# An antibody Fv against a Bacilli eL8/eL30/eS12/Gadd45 domain protein

The target is a ribosomal protein eL8/eL30/eS12/Gadd45 domain-containing protein from Bacilli: MNTNKWMSLLGLANRARKITSGEELAVKEIRNGKAKLILLSADASANTAKKVTDKCKSYRVPYKIVENREVLGNAIGKEARVVVAILDDGFAKKLLTLLD

The starting binder is an antibody Fv with heavy-chain and light-chain variable domains: VH: QVQLVQSGAEVKKPGSSVKVSCKASGGSFEVALFSWVRQAPGQGLEWMGGILYILGRTNYAQKFQGRVTITADESTSTAYMELSSLRSEDTAVYYCARFDFVKDADGSGSYQAISIWGQGTTVTVSS VL: QSALTQPASVSASPGQSITISCTGTSSDIGRLDDVSWYQQHPGKAPKLLIFDVSKRPSGVSHRFSGSKSGNTASLTISGLQAEDEADYYCSSNAVAFSYVFGTGTKVTVL

Predicted complex (target, then binder):
């Protein structure tokens, strides 16, 4: 019956082309101020998790941890993804509410 | 399973307005992206516009800008499309439709396609 | 404001294969990574056959396949059957939450 609402909304953000994925691209969007929210899988490597969360803290970008890379990738219609950046403030604010 | 049930057929005079309803059952209305698509007799599918309810965002095809209004009411799980200043060429079947997550056999999927359609509402504009 | 151009009609005999083209006419549509295909029988709502260029939803026959090359997506129907006689539409996401349908192709089974 149910798809998790945050997964549905993230999928729609991807349809709207307001998502990018991958450690390097996410860090780039954090640095240039375009990333409004970062989603990070719980099974990210220690190195990736530290790099991404350190950048989020430095640039005051919120982040949330989600179950695993398969869940995160499936939400955007892809194979496993470790890091996703949301590039739209409206989607980011609502995703934060749904992930609370 | 999400289902969309539309209001019944309408006969309208030129210059009037029509408002078609689309009641959703199943799935989450809050995160729904509804679209309205019409099809004149013997013609192709024509996207009119849509609404992403949770963000309060609407978008309309240029052809209908200024004549169409798309709204939604979560309390009744209903989306609406109103078309004003009707003309005979507005005679068509009007579909509400929804993007939903679609999976293939391998479990891969996306929200890139309209996957759920209402039954259609025939609107006839004649004097 | 983008258009997807399809041939008006295609016909073939049962058992043959046909291919329906869908060509974008603007740079926003030219990527075509999100092409879907719909089948519509008379009097019925469209049915999703293919999404994301080449993926088939569960329950859609393997006789339907999708591909793309450059600015053109293609739907192939192999082993043509009488029930495949219908109208077929491609579609793509346009900018800013927009959606666009192709011009439509009537498939006739001879």
């Amino acid at each position: 019956m149910n798809t998790n609402k945050w997964m549905s909304l993230l999928g729609l953000a991807n349809r709207a082309r307001k998502i990018t994925s991958g450690e390097e691209l996410a860090v780039k969007e954090i640095r240039n101020g375009k990333a409004k929210l970062i989603l990070l899988s719980a099974d990210a490597s220690a190195n990736t998790a530290k790099k991404v969360t350190d950048k989020c803290k430095s640039y005051r970008v919120p982040y949330k941890i989600v179950e695993n890379r398969e869940v995160l990738g499936n939400a955007i219609g892809k194979e496993a993804r470790v890091v996703v950046a949301i590039l739209d403030d409206g989607f980011a604010k609502k995703l934060l509410t749904l992930l609370d | 399973q999400v289902q969309l049930v539309q209001s019944g057929a309408e006969v309208k005079k030129p210059g009037s307005s029509v408002k078609v309803s689309c009641k959703a059952s199943g799935g989450s209305f809050e995160v729904a992206l509804f679209s309205w698509v019409r099809q004149a007799p013997g013609q192709g599918l024509e996207w009119m516009g849509g609404i992403l309810y949770i963000l309060g965002r609407t978008n309309y095809a240029q052809k209908f800008q200024g004549r169409v209004t798309i709204t939604a009411d979560e309390s009744t799980s209903t989306a609406y499309m109103e078309l004003s200043s009707l003309r005979s060429e507005d005679t068509a079947v009007y579909y509400c439709a929804r993007f939903d997550f679609v999976k293939d056999a391998d479990g891969s999927g996306s929200y890139q396609a309209i996957s759920i359609w209402g039954q259609g509402t025939t609107v006839t504009v004649s004097s | 404001q983008s258009a997807l151009t399809q041939p008006a009609s295609v016909s073939a005999s049962p058992g043959q294969s046909i291919t329906i083209s869908c060509t974008g006419t603007s740079s926003d549509i030219g990527r075509l990574d999100d092409v879907s295909w719909y089948q519509q029988h008379p009097g019925k709502a469209p049915k999703l056959l293919i999404f994301d260029v080449s993926k088939r939803p569960s329950g859609v026959s393997h006789r339907f396949s999708g591909s793309k090359s450059g600015n053109t997506a293609s739907l192939t129907i192999s082993g043509l059957q009488a029930e495949d006689e219908a109208d077929y539409y491609c579609s793509s996401n346009a900018v800013a939450f927009s959606y666009v349908f192709g011009t439509g192709t009537k498939v006739t089974v001879l």

The site takes in a helical stretch of the target from K5 to A16, the loop residue R17, a patch from N74 to K78, and D88 with the nearby helical residues G90, F91 and K94. All structures and binding outcomes here come from computational prediction, and none has been measured.

Residues are numbered sequentially along each chain, without an antibody numbering scheme. Each design is compared with the parent, the best design up to that point.

## Heavy-chain CDR-H1 and CDR-H3

What does heavy-chain D104A, in CDR-H3, do to predicted affinity for the target?

It raises it, and this design becomes the parent. Neither aspartate nor alanine makes steady contact with the target, but the neighbours shift. Heavy-chain F101 now packs on target M7 and S8, while heavy-chain Y111 leaves target S8 and L12 for G77. Removing the charge may let the loop settle differently, so the benefit appears indirect.

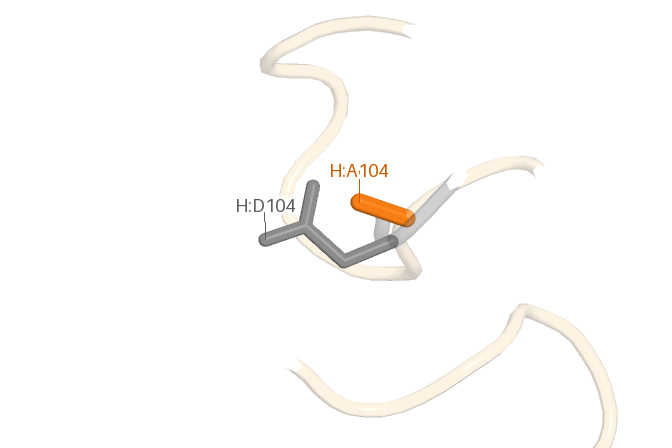
Heavy-chain D104A, with the old side chain gray and the new one orange; target residues, blue in these close-ups, are too distant to be drawn here. The close-ups each come from a single predicted structure, whose polar contacts are dashed; only those that persist from model to model count as bonds in the text.

Does heavy-chain E30D, in CDR-H1, leave predicted binding intact?

Yes, essentially untouched, and the parent stays. Glutamate forms a salt bridge with target K5, and the shorter aspartate keeps it while also packing against that lysine. A flexible lysine can probably meet an acid of either length.

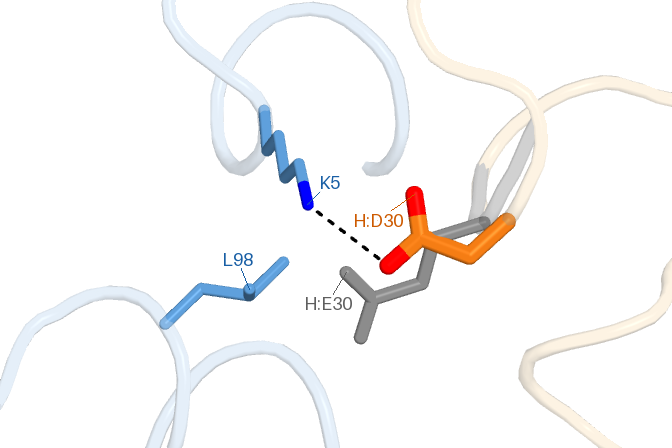
Heavy-chain E30D with target K5 and L98.

Is the predicted effect of heavy-chain F101R, in CDR-H3, positive, negative or null?

Positive, and the swap is carried forward. Arginine packs on target M7 and S8 as phenylalanine does, and adds a hydrogen bond to target N74. Its long stem and polar tip plausibly suit a patch that mixes greasy and polar groups. The gain comes even though heavy-chain V31 loses contact with target S8 and light-chain D34 loses its salt bridge to target R17.

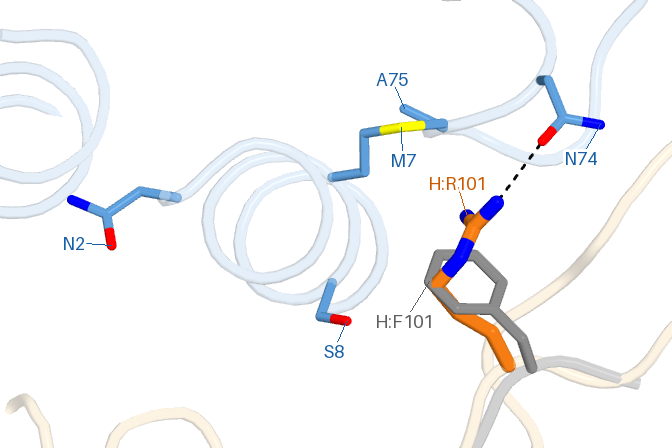
Heavy-chain F101R with target N2, M7, S8, N74 and A75.

## Around target L12, R15 and R17

Do heavy-chain F99M, in CDR-H3, and light-chain L32Y, in CDR-L1, together impair predicted binding?

No, binding is left about where it was, and neither swap is kept. Methionine takes over the phenylalanine's packing on target L12 and R15, and tyrosine lies against target R17 as leucine does. Light-chain N93 loses its hydrogen bond to the backbone of target R15. Both replacements offer a broad nonpolar surface, which may be enough here, though opposing effects could also cancel.

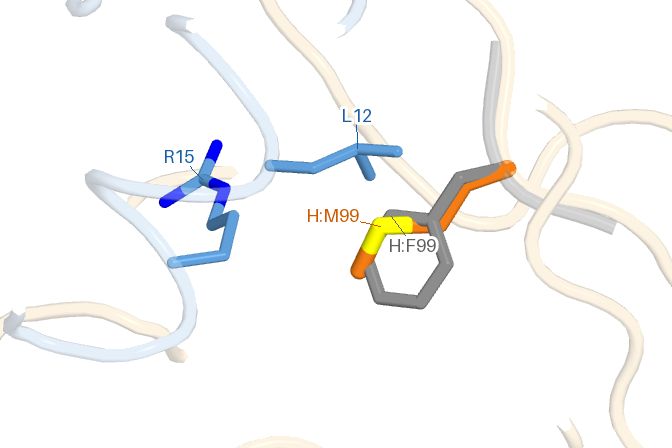
Heavy-chain F99M with target L12 and R15.

What consequence for target engagement would you predict from light-chain N93I, in CDR-L3?

Probably no change, so the parent stands. Isoleucine cannot make asparagine's side-chain hydrogen bond to the backbone of target R15, but the backbone bond from this position to target R17 survives. Around target R17, light-chain D34 regains its salt bridge and light-chain A94 loses a backbone hydrogen bond. The asparagine side chain seems dispensable.

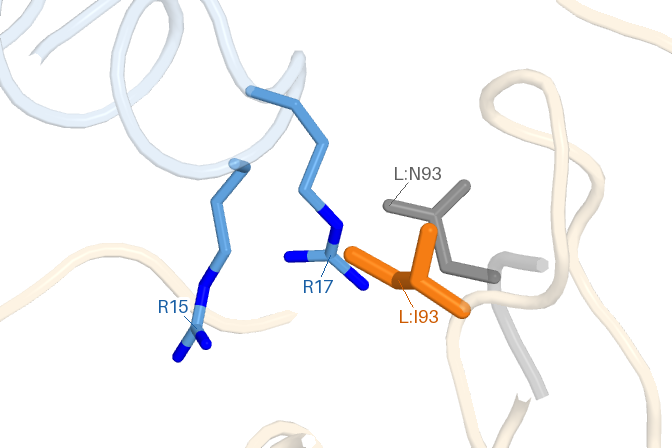
Light-chain N93I with target R15 and R17.

Is heavy-chain Q112K, in CDR-H3, expected to disrupt association with the target?

Yes, severely, and it is discarded. Glutamine fits closely against the helix: it hydrogen-bonds to the backbone of target S8, packs on G11 and L12, and bonds through its own backbone to R15. Lysine merely packs on R15. Heavy-chain F99 also comes off target L12, and heavy-chain R101 off target M7 and S8, and new contacts elsewhere do not compensate. A neutral amide probably fits where a longer, positive side chain beside an arginine cannot.

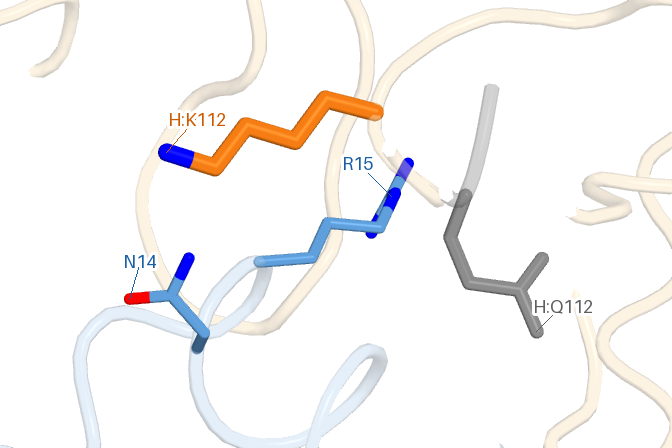
Heavy-chain Q112K with target N14 and R15, the old binder laid onto the new pose.

What does light-chain N93D do to predicted affinity?

It leaves it about unchanged, and the parent is retained. Aspartate trades asparagine's hydrogen bonds to target R15 and R17 for a salt bridge with R15. Meanwhile light-chain D52 loses its own bridge to that arginine, and light-chain A94 loses its backbone bond to target R17. The new acid may simply replace an existing partner.

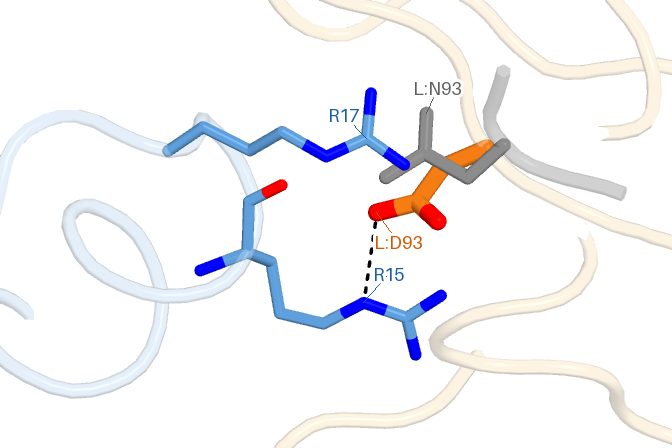
Light-chain N93D with target R15 and R17.

Do heavy-chain F99I and light-chain N93R together leave predicted binding intact?

No, they impair it greatly, and both are dropped. Isoleucine only grazes target L12, giving up the phenylalanine's packing on L12 and R15. The new arginine still bonds to the backbone of target R15 and packs on R15 and R17, but it brings positive charge close to R17. Heavy-chain R101 also leaves target M7 and S8. Lost packing and charge repulsion are both plausible causes, and this design cannot separate them.

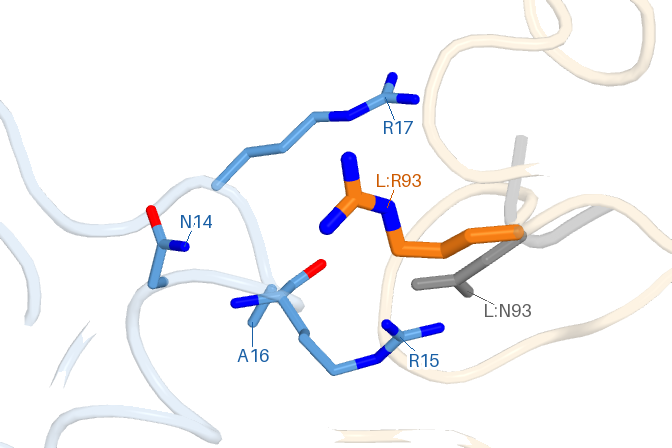
Light-chain N93R with target N14, R15, A16 and R17.

## The F91 and G77 patches and their surroundings

Is the predicted effect of heavy-chain L55F, in CDR-H2, combined with light-chain L32I positive, negative or null?

Strongly negative, so the parent stays. Phenylalanine packs on target G90, F91 and K94 just as leucine does, but neighbouring heavy-chain R57 loses its salt bridge to target D88. Isoleucine makes only glancing contact with target R17, where leucine packs. The bulkier ring may displace CDR-H2, although the light-chain swap could share the blame.

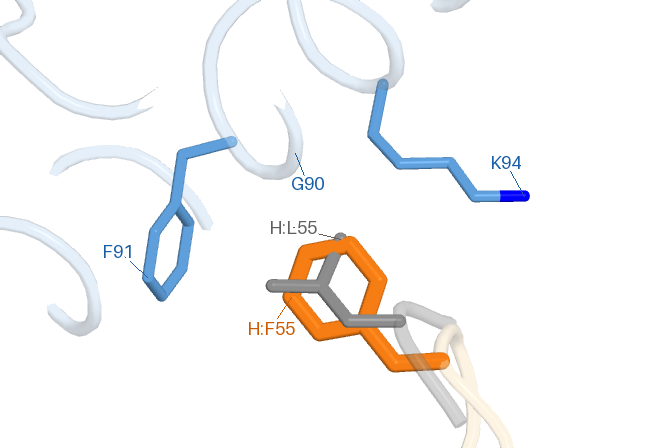
Heavy-chain L55F with target G90, F91 and K94.

Does heavy-chain L55F impair predicted binding when paired with heavy-chain S108R, in CDR-H3?

Yes, heavily, and neither swap is kept. Serine only brushes target N74 and K78, whereas arginine reaches a salt bridge with target E79. Phenylalanine keeps the leucine's packing partners, yet the bridge from heavy-chain R57 to target D88 breaks again. Heavy-chain L52 also leaves target F91, and heavy-chain R101 loses target N74. The repeated pattern suggests that the ring crowds this patch, though L55F is never tested alone.

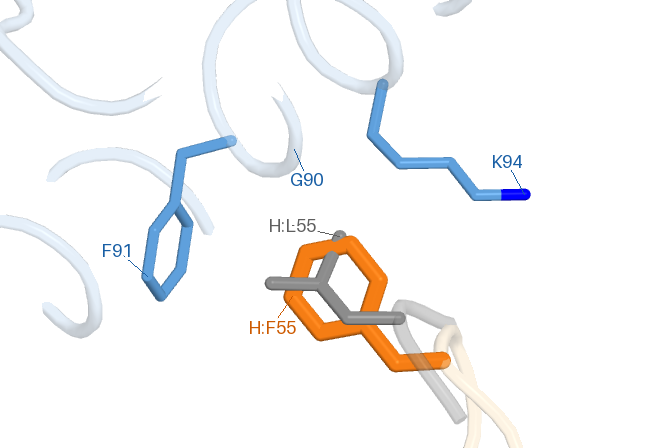
Heavy-chain L55F with target G90, F91 and K94.

What would you predict for target engagement with heavy-chain S108T?

Probably weaker engagement, and the serine stays. Threonine skims target G77, K78 and E79 much as serine skims N74 and K78, so the contacts do not explain the decline. One possibility is that a branched side chain suits the loop's shape less well.

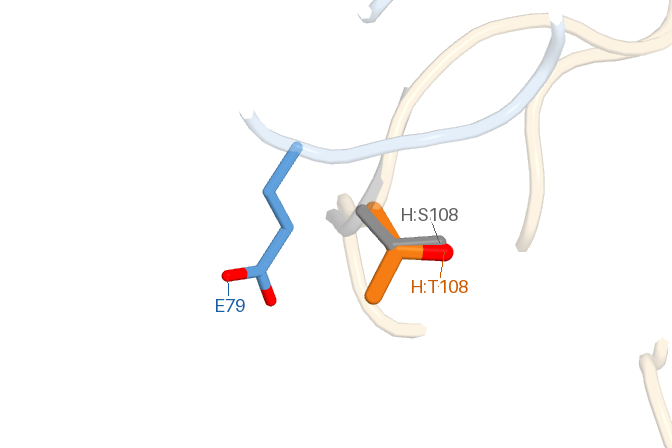
Heavy-chain S108T with target E79.

Is heavy-chain L52P, in CDR-H2, expected to disrupt association?

Yes, drastically, and it is set aside. Leucine packs on target F91, while proline has no steady contact. Heavy-chain L55 also loses its packing on target K94, and heavy-chain R101 its bond to target N74. Proline shortens the side chain and constrains the backbone, so it probably both uncovers F91 and distorts the loop.

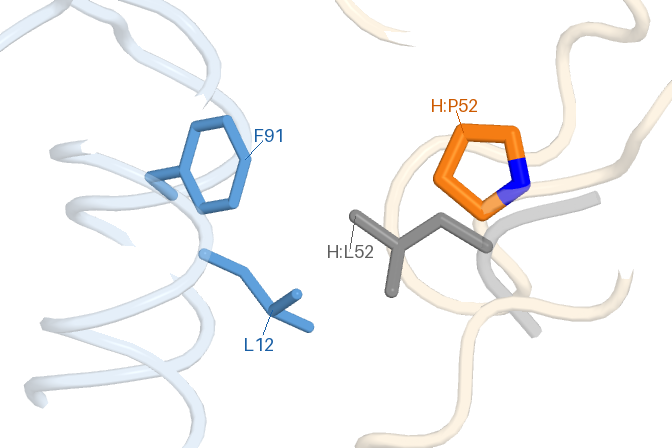
Heavy-chain L52P with target L12 and F91.

What do heavy-chain G56D, in CDR-H2, and heavy-chain Y111S, in CDR-H3, together do to predicted affinity?

They leave it roughly unchanged, and the parent stands. Position 56 has no steady target contact as glycine or aspartate. Tyrosine packs on target G77 and hydrogen-bonds to its backbone, while serine only lightly touches target R15 and G77. Unless the swaps offset each other, this large aromatic contributes less than its contacts suggest.

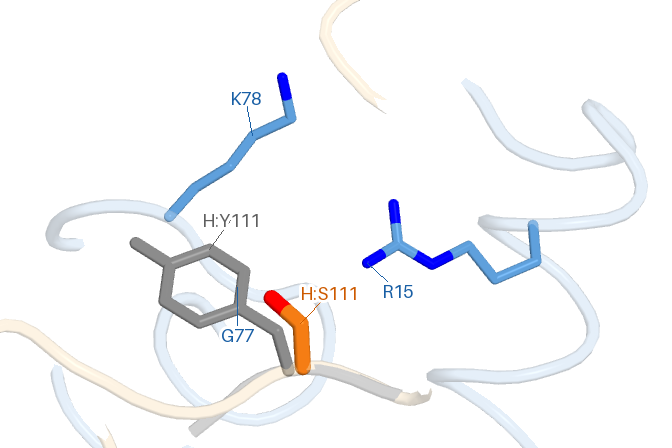
Heavy-chain Y111S with target R15, G77 and K78.

Does heavy-chain L55E leave predicted binding intact?

No, it impairs it sharply, and the leucine stays. Glutamate still touches target G90 and hydrogen-bonds to the backbone of F91, but it loses leucine's packing on F91 and K94. It also puts negative charge near target D88, and heavy-chain R101 loses its bond to target N74. Although the nearby lysine might seem to invite an acid, this spot appears to prefer nonpolar cover.

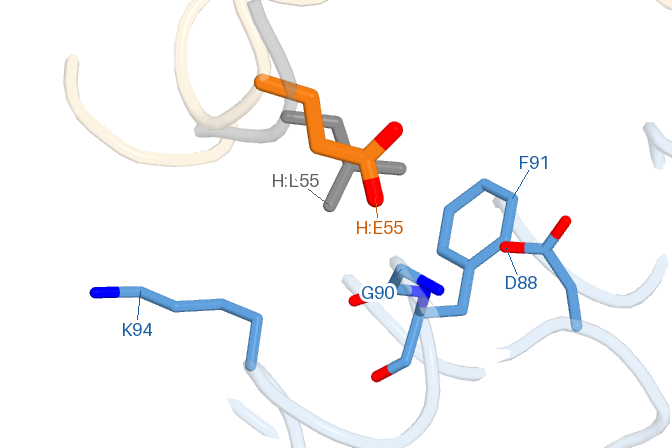
Heavy-chain L55E with target D88, G90, F91 and K94.

Is the predicted effect of heavy-chain R57N, in CDR-H2, positive, negative or null?

Negative, so the arginine is retained. It forms a salt bridge with target D88, while the shorter, neutral asparagine makes no steady contact. The bond from heavy-chain R101 to target N74 goes too. The charge pair probably helps secure the edge of the F91 patch.

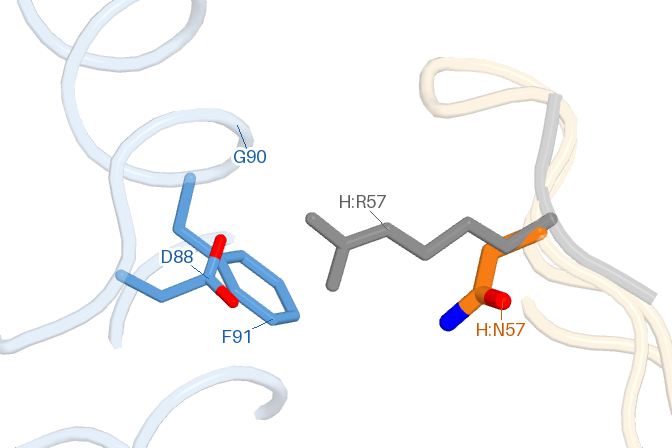
Heavy-chain R57N with target D88, G90 and F91.

## The light-chain loops and CDR-H2

Do light-chain L32Y and light-chain F97L, in CDR-L3, together impair predicted binding?

No, they improve it, and both enter the new parent. Tyrosine keeps the leucine's packing on target R17. At position 97, leucine keeps the phenylalanine's contacts with target R15 and A16 but gives up L12, and light-chain A96 now packs on target R17. The smaller side chain may let CDR-L3 settle closer. L32Y gives no gain in its earlier pairing, but neither swap is tested alone, so the credit belongs to the pair. Heavy-chain R101 loses its bond to target N74 here too, which suggests that bond is not essential.

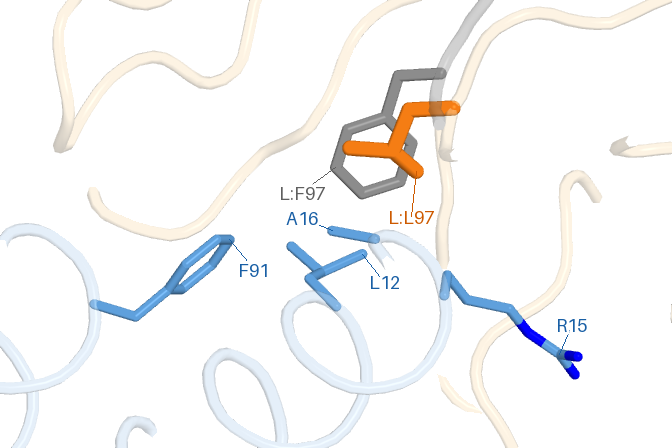
Light-chain F97L with target L12, R15, A16 and F91.

What consequence for target engagement would you predict from heavy-chain L55S?

Probably much weaker engagement, and the parent stays. Serine makes no steady contact where leucine covers target G90, F91 and K94. Across the interface, light-chain D34 stops packing on target R15, and light-chain N93 moves a hydrogen bond from the R15 backbone to R17. Together with the glutamate and phenylalanine designs, this points to a need for a medium-sized hydrophobic side chain.

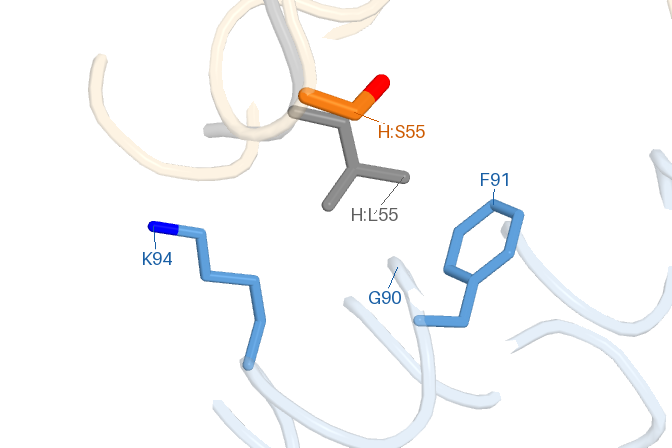
Heavy-chain L55S with target G90, F91 and K94.

## The whole interface

The best design carries heavy-chain D104A and F101R with light-chain L32Y and F97L. It is predicted to bind far better than the starting Fv, and its interface is modelled with confidence.

Its sequence is: VH: QVQLVQSGAEVKKPGSSVKVSCKASGGSFEVALFSWVRQAPGQGLEWMGGILYILGRTNYAQKFQGRVTITADESTSTAYMELSSLRSEDTAVYYCARFDRVKAADGSGSYQAISIWGQGTTVTVSS VL: QSALTQPASVSASPGQSITISCTGTSSDIGRYDDVSWYQQHPGKAPKLLIFDVSKRPSGVSHRFSGSKSGNTASLTISGLQAEDEADYYCSSNAVALSYVFGTGTKVTVL

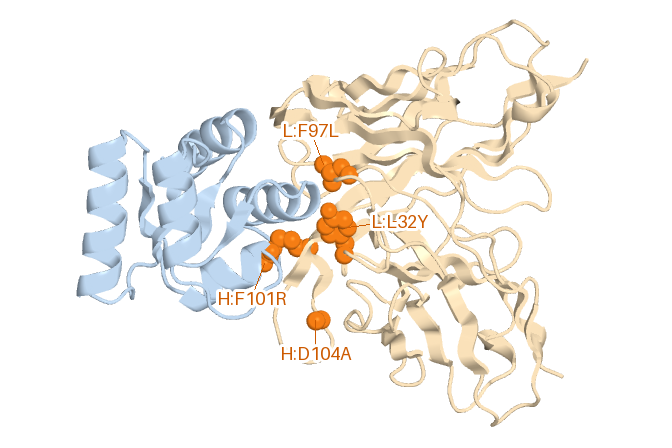
The final complex, with the target pale blue, the binder pale orange and the side chains that differ from the start as orange spheres.

Around target F91, the predictions favor leucines at heavy-chain 52 and 55, with heavy-chain R57 pairing with target D88. Along the target helix from M7 to R15, they favor glutamine at heavy-chain 112, arginine over phenylalanine at heavy-chain 101, and a long or aromatic nonpolar side chain at heavy-chain 99. Behind these contacts, alanine does better than aspartate at heavy-chain 104.

Around target R15, A16 and R17, the predictions favor light-chain Y32 and L97 together, with light-chain D34 and D52 supplying negative charge to R15. There is more freedom at light-chain 93, which accepts asparagine, isoleucine or aspartate, and at heavy-chain 30, where either acid pairs with target K5.

The predictions argue against proline at heavy-chain 52, small polar or acidic residues at 55, losing the arginine at 57, threonine at 108 and lysine at 112. On the weaker evidence of paired swaps, they also disfavor phenylalanine at heavy-chain 55, isoleucine at heavy-chain 99 or light-chain 32, and arginine at heavy-chain 108 or light-chain 93.